Substitutions in an antibody Fv designed against a copper chaperone

The target was a copper chaperone from Actinomycetes.

Target sequence: MDTLVLRVSGMSCGGCEQRIGAVLRRVEGVREVAADHTTGAVRVHVGSALLDRGVLAERLESAGYEVVEGTGR

Starting Fv, with each chain numbered sequentially: VH: QVQLVESGGGVVRPGRSLRLSCAASGFTFSSSGMNWVRQAPGKGLEWVAYIFPSRSKKYYRDSVKGRFTISRDDSKNTLYLQMNSLRTEDTAVYYCARGVNLEGPDSPFVGFPLVWGLGTTVTVSS VL: DIVMTQSPLSLSVTPGEPASISCRSSQSLSDGDVPFDLDWYLQKPGHSPQLLIYLVSNRDSGVPDRFSGSGSGTEYTLKISRVEAEDVGVYYCMQSLQFPLTFGQGTKLEIK

Here is the predicted structure of the unmutated complex.
């Protein structure tokens, strides 16, 4: 189980954290999501079923959140 | 106070091009994601395209992908839609629409409800 | 793509009577009991669409309290408790959970 970190702009409140969690849980292989609107960090715990980590960024962008530089350090 | 005024519509033959403009005021344009939405005569609403504030990503409905290009000029507070290879089914009123993040006392969620412009008419006919 | 289906497509109402418009999505717009990004717009004759309800149940500023929204999962409803002449127009639901943004077909409301 891996942890991925994305940076997201436009996350301004706790409601954004909840929405981001809901959007990402629809992706196969996503186990847990923790978003923090104060830093813009989105931490995603993934299982072995996730074939392409770029799917997370694309799903967030398709929901209107801009992914800013870098996933996972 | 938000105003979105579209222009550049007209009557053209199939295969030709048009460029639509949307003049924006009353908000920080450079921080807002922007949309084009269209409505064919007597028909419903149909989303066309979206551009992020950074201009790094653009999204299109499948039927216009490769033919239409959304762009923005933040120094002029203007949104554009370049429409190439126009077809009769592109005939519509085109609306510029601002997506807003609503965060208020009664709504902690961030959504993207649309604030609409006045519309400009594009007619594609032979 | 998330397909949005409205019913009825046309509605004729006696002034002062209630009206109800349904919107169904081809995918859930909620996570558990938390609904998302389902908005309602009114397009009055000759005008641009205007926001009525955002996030399922929140009225936009200046929208009368006779308008209410509800729903979860794939089923959403707009209700007008007492229809007035100024409510004439076409009502659209829209999902903004993901691109492409998609609308219902519209429900035309008329006064008898």
């Amino acid at each position: 189980m891996d942890t991925l970190v994305l940076r997201v702009s436009g996350m301004s409140c706790g409601g954004c954290e909840q929405r981001i969690g809901a959007v990402l849980r629809r992706v196969e292989g996503v186990r847990e999501v923790a978003a923090d609107h104060t830093t813009g960090a989105v931490r995603v715990h993934v299982g072995s079923a996730l074939l392409d980590r770029g799917v997370l960024a694309e799903r967030l962008e398709s929901a209107g959140y801009e992914v800013v530089e870098g996933t996972g350090r | 106070q938000v105003q979105l005024v579209e222009s550049g519509g007209g009557v053209v033959r199939p295969g030709r091009s048009l460029r639509l403009s949307c003049a924006a005021s009353g908000f920080t344009f450079s921080s807002s994601g922007m949309n084009w939405v269209r409505q064919a005569p007597g028909k419903g609403l149909e989303w066309v395209a979206y551009i992020f504030p950074s201009r790094s990503k653009k999204y299109y409905r499948d039927s216009v992908k490769g033919r239409f290009t959304i762009s923005r000029d933040d120094s002029k507070n203007t949104l554009y839609l370049q429409m190439n290879s126009l077809r009769t089914e592109d005939t519509a009123v085109y609306y510029c629409a601002r997506g807003v993040n609503l965060e208020g006392p009664d709504s902690p969620f961030v959504g993207f409800p649309l604030v609409w412009g006045l519309g400009t008419t594009v007619t594609v006919s032979s | 793509d998330i397909v949005m289906t409205q019913s009825p497509l046309s509605l004729s109402v006696t002034p002062g009577e209630p009206a109800s418009i349904s919107c169904r999505s081809s995918q859930s717009l909620s996570d558990g009991d938390v609904p998302f990004d389902l908005d309602w717009y009114l397009q009055k004759p000759g005008h641009s669409p205007q926001l009525l309800i955002y996030l399922v149940s929140n009225r936009d500023s200046g929208v009368p309290d006779r308008f209410s929204g509800s729903g979860s999962g794939t089923e959403y409803t707009l209700k007008i408790s007492r229809v007035e002449a100024e409510d004439v127009g076409v009502y659209y639901c829209m999902q903004s959970l993901q691109f492409p943004l998609t609308f219902g077909q519209g429900t035309k409301l008329e006064i008898k």

None of these antibodies was made or tested, so every structure and binding effect is a prediction.

The first variant was VH Y59K + VH F112I + VL D37W. The starting design, its parent, could not be placed reliably on the target, so what the old residues touched was unknown. Predicted binding was weaker. The variant's placement was also uncertain, leaving no contacts to explain the result.

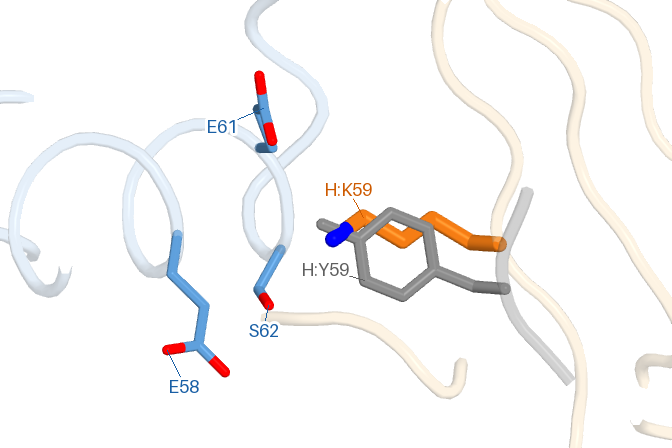
VH Y59K near target E58, E61 and S62, with the old side chain gray, the new one orange and target residues blue. Each close-up shows one of several predicted models, with close polar atoms joined by dashes; the discussion ignores those that don't recur across predictions.

VH F112T replaced an aromatic ring in CDR-H3, whose partners were unknown, with a small polar side chain. The predicted effect was negative. No dependable pose emerged, but this single substitution suggested that phenylalanine suited the position better than threonine.

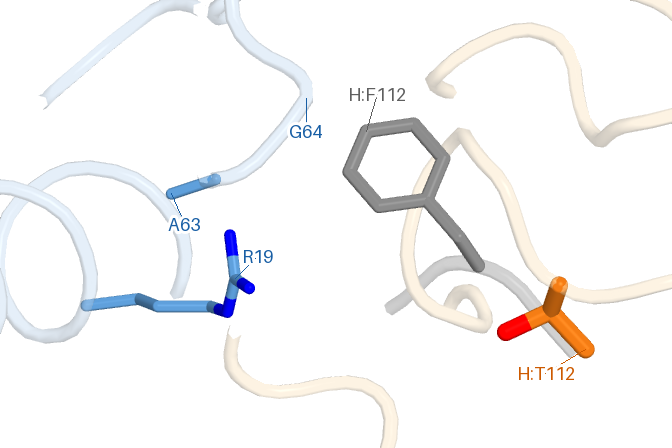
VH F112T with target R19, A63 and G64.

Next, VH K57G + VH Y59S + VL F36I shrank three side chains in CDR-H2 and CDR-L1, none with established contacts. This gave a predicted loss. Smaller residues offer less surface for packing, though with the complex unresolved, that explanation was only a guess.

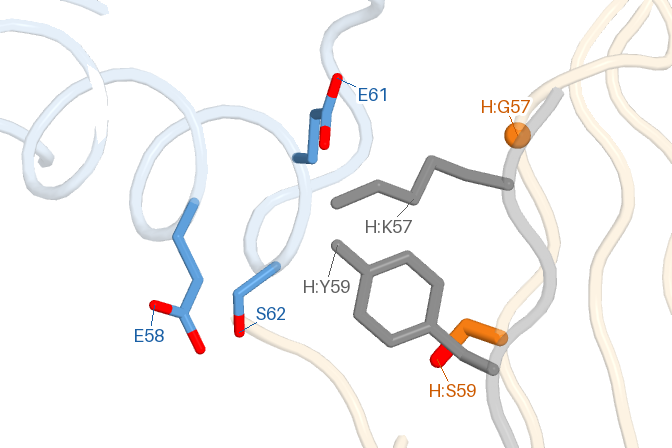
VH Y59S and VH K57G with target E58, E61 and S62.

VL D37E + VL S96D + VL L97F lengthened an acid in CDR-L1 and put another acid and a ring into CDR-L3. Predicted binding was weaker than the parent's. The binding mode remained unclear, and the three effects could not be separated.

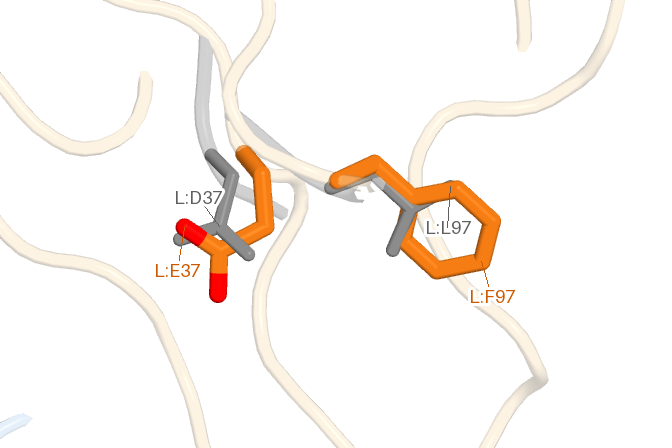
VL L97F and VL D37E, with the parent overlaid on the variant's pose.

VH S54V + VL F36A + VL D37G removed a hydroxyl, a ring and a negative charge, again from positions with unknown partners. The result was a predicted loss, with no trustworthy structure to account for it.

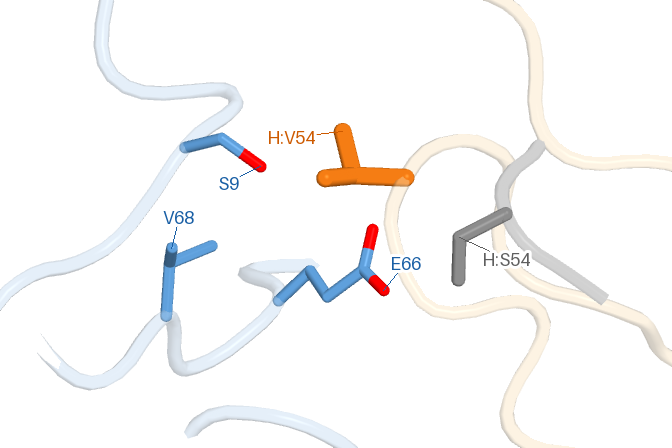
VH S54V with target S9, E66 and V68.

VH S54G stripped the side chain from that same CDR-H2 serine and changed nothing else. Its predicted effect was negative. Losing the hydroxyl or loosening the loop may have mattered, but the pose was too uncertain to tell.

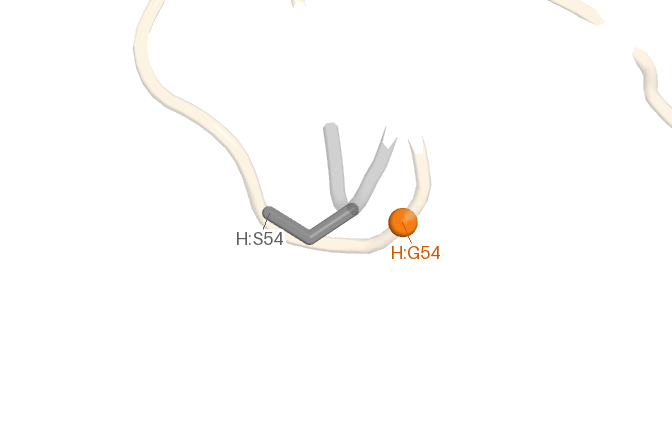
VH S54G, with the parent overlaid on the variant's pose.

VH F109P + VH F112G + VL S30R took two rings out of CDR-H3 and added a positive charge to CDR-L1, all at sites with no known contacts. Predicted binding weakened, so the starting design remained the parent. Proline and glycine can both reshape a loop, but there was no reliable complex to show the cause.

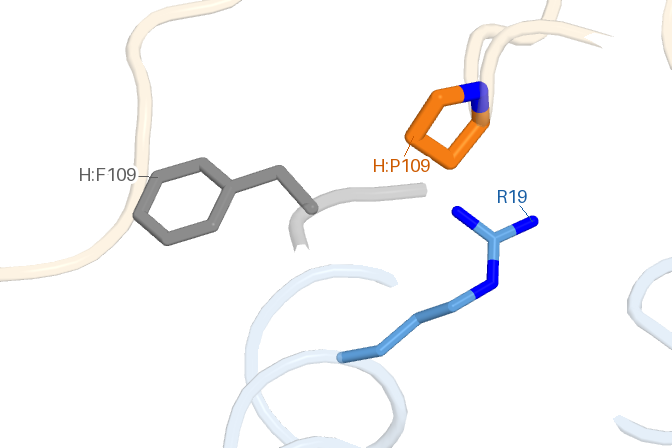
VH F109P with target R19, and the parent overlaid on the variant's pose.

VH N101Q + VH G104S + VH F109Y lengthened an amide and added two hydroxyls in CDR-H3, where the parent's contacts were undefined. The predicted gain was large, and the Fv now had a well-defined pose. VH Q101 hydrogen-bonded to target S12 and rested against target C16, VH Y109 lay against target Q18, and VH S104 made no lasting contact. The longer amide may have helped reach the target's loop around S12, although no substitution could be credited alone. This variant became the parent.

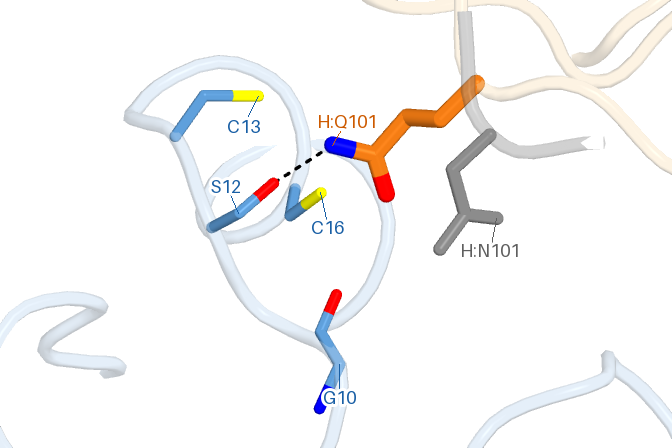
VH N101Q with target G10, S12, C13 and C16.

VH Y50T + VL S96Y + VL Q98H followed. In the parent, VH Y50 grazed target G64, VL S96 hydrogen-bonded through its backbone to target R19, and VL Q98 brushed target S62 and A63. The predicted effect was strongly negative. VL H98 gained a hydrogen bond to target R59, but VL Y96 lacked the bond to R19 and VH T50 had no stable contact. CDR-H2 also traded partners: it gained bonds to target E61 and E66, while VH F52 left target G64 and Y65, and VH Y59 lost its bond to the target S62 backbone. The new contacts apparently did not make up for the old ones.

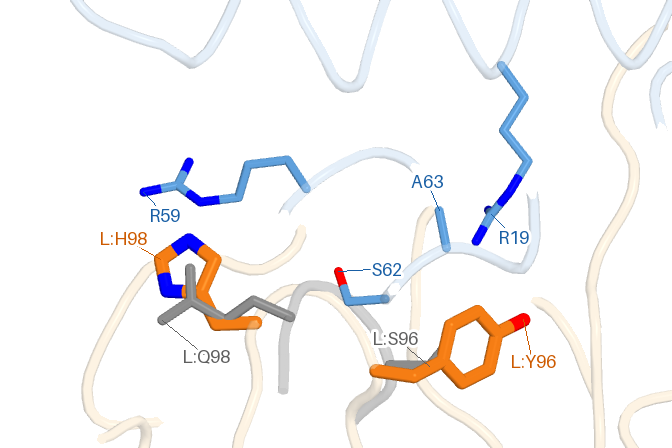
VL Q98H and VL S96Y with target R19, R59, S62 and A63, and the parent overlaid on the variant's pose.

VL S28E + VL F36Q + VL L97G changed residues facing one target helix. VL F36 lay across target R19, A22, V23 and R26, while VL L97 leaned on R26 and the VL S28 backbone hydrogen-bonded to it. Predicted binding was much weaker, and the Fv could no longer be placed with confidence. Removing two hydrophobic side chains probably cost packing along the helix, though the added acid may also have contributed.

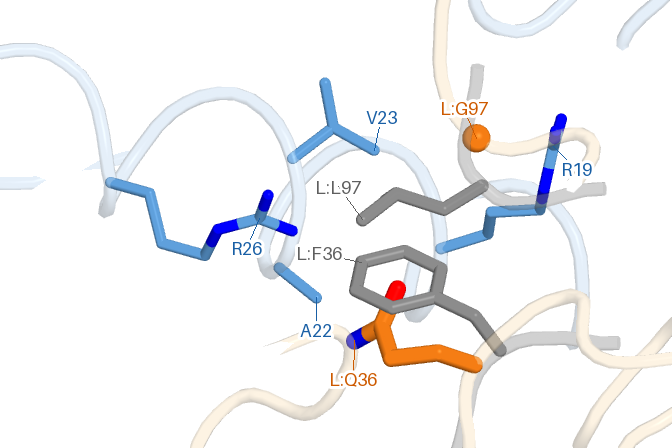
VL L97G and VL F36Q with target R19, A22, V23 and R26.

VL D31E added one methylene to a CDR-L1 acid that touched target A22 and formed a salt bridge with target R25. This brought a predicted gain, and the variant became the parent. Glutamate kept both interactions, perhaps reaching the arginine with better geometry. The contacts gave no clear explanation, since some were lost elsewhere: VH Q101 with target C16, VL V34 with target Q18, and VL F99 with target G64.

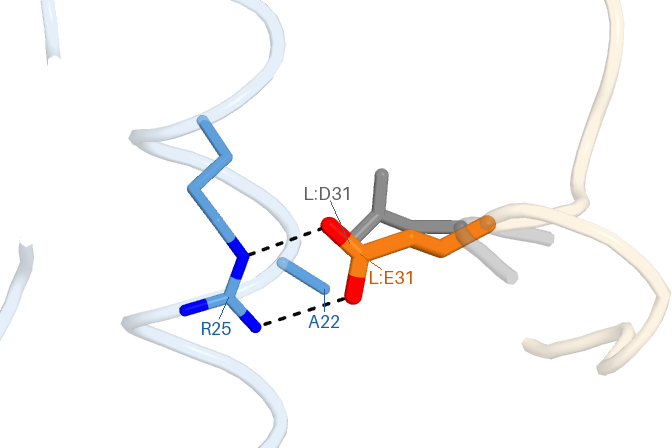
VL D31E with target A22 and R25.

Next came VH S56N + VH P108G + VL Q98L. VH S56 had hydrogen-bonded to target E66, VH P108 had skimmed target G14, G15 and Q18, and VL Q98 had rested on target S62. The predicted loss was large. VL L98 contacted target S62 and A63, but VH N56 only grazed E66 and VH G108 only grazed G15. The missing hydrogen bond and a more flexible CDR-H3 were both plausible causes.

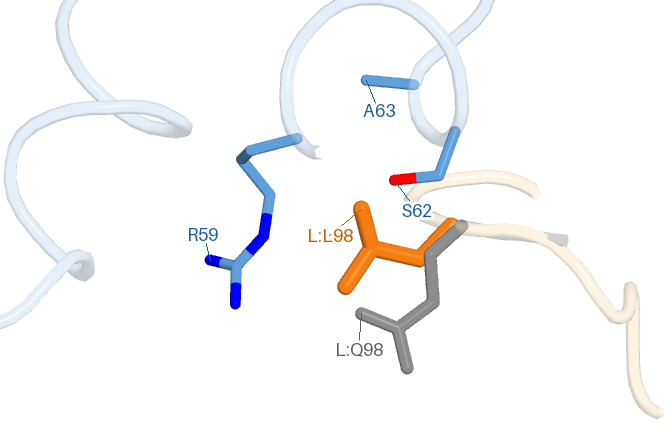
VL Q98L with target R59, S62 and A63.

VH R55G + VH G99S + VL D60A altered positions in CDR-H2, CDR-H3 and CDR-L2 that had no persistent contact with the target. Predicted binding was stronger, and all three were carried forward. The new residues made no steady contacts either, but VH K57 now lay against target E66. An indirect effect on loop shape was possible, though it could not be assigned to any one substitution.

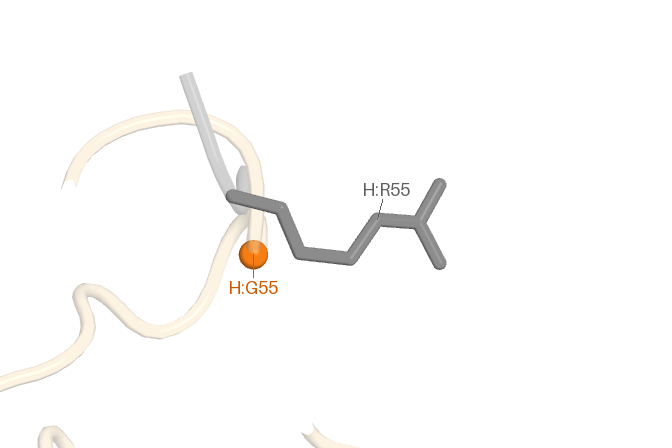
A close-up of VH R55G.

VH P108G was then tried alone, removing the proline that lightly touched target G14, G15 and Q18. The predicted effect was negative. Glycine kept only a faint contact with G15. VH Q101 lost its hydrogen bond to the target G10 backbone, and VH Y109 came away from target R19 and A22, although CDR-L1 gained contacts along that helix. The rigid proline probably helped hold its CDR-H3 neighbors in place.

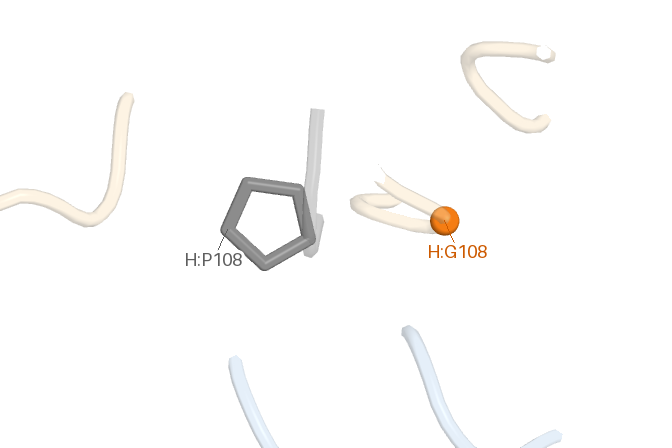
VH P108G, with the parent overlaid on the variant's pose.

VH V100I enlarged a hydrophobic CDR-H3 residue that had no steady partner on the target. Predicted binding was essentially unchanged, and the parent was kept. Isoleucine found no partner either, so the extra carbon seemed to have little to do.

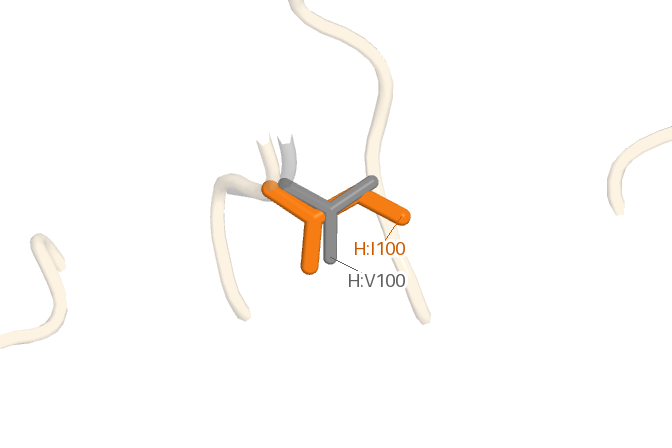
A close-up of VH V100I.

The best design carried VH R55G + VH G99S + VH N101Q + VH G104S + VH F109Y + VL D31E + VL D60A. Its predicted binding was far stronger than the starting design's, and its interface was confidently modelled.

Final Fv: VH: QVQLVESGGGVVRPGRSLRLSCAASGFTFSSSGMNWVRQAPGKGLEWVAYIFPSGSKKYYRDSVKGRFTISRDDSKNTLYLQMNSLRTEDTAVYYCARSVQLESPDSPYVGFPLVWGLGTTVTVSS VL: DIVMTQSPLSLSVTPGEPASISCRSSQSLSEGDVPFDLDWYLQKPGHSPQLLIYLVSNRASGVPDRFSGSGSGTEYTLKISRVEAEDVGVYYCMQSLQFPLTFGQGTKLEIK

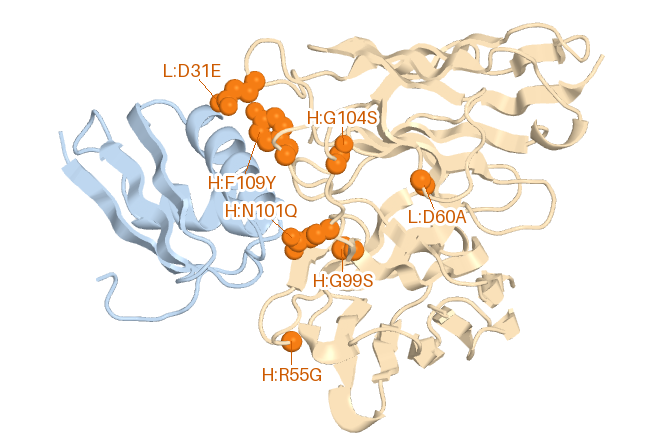
The whole final complex, with the target pale blue, the Fv pale orange and side chains that differ from the start as orange spheres.

Against this target, the predictions favored a CDR-H3 covering the region around target C13 and C16 and the adjoining helix. A glutamine at VH 101 hydrogen-bonded to target G10 and S12, and VH V110 made a backbone bond with target G15. Aromatic rings at VH 109 and VH 112 lay against target R19, while proline at VH 108 seemed to support the loop.

The helix's arginines were met by acids and hydrophobic groups. VL D37 paired with target R19, which also bonded to the VL S96 backbone, and glutamate was favored over aspartate at VL 31, opposite target R25. VL F36 and VL L97 covered target A22 and R26, respectively. On the target's acidic stretch, the small hydroxyls of VH S54 and VH S56 bonded to E66, VH K57 paired with E61, and the rings of VH F52, VH Y59 and VL F99 supplied packing.

The predictions disfavored replacing VH S54 or VH P108 with glycine, or VH F112 with threonine, each shown singly. Variants that removed the rings at VH 59 or VL 36, or changed VH S56, VL D37, VL S96, VL L97 or VL Q98, also gave predicted losses, but those substitutions were only tried in combinations, so they are less certain things to avoid.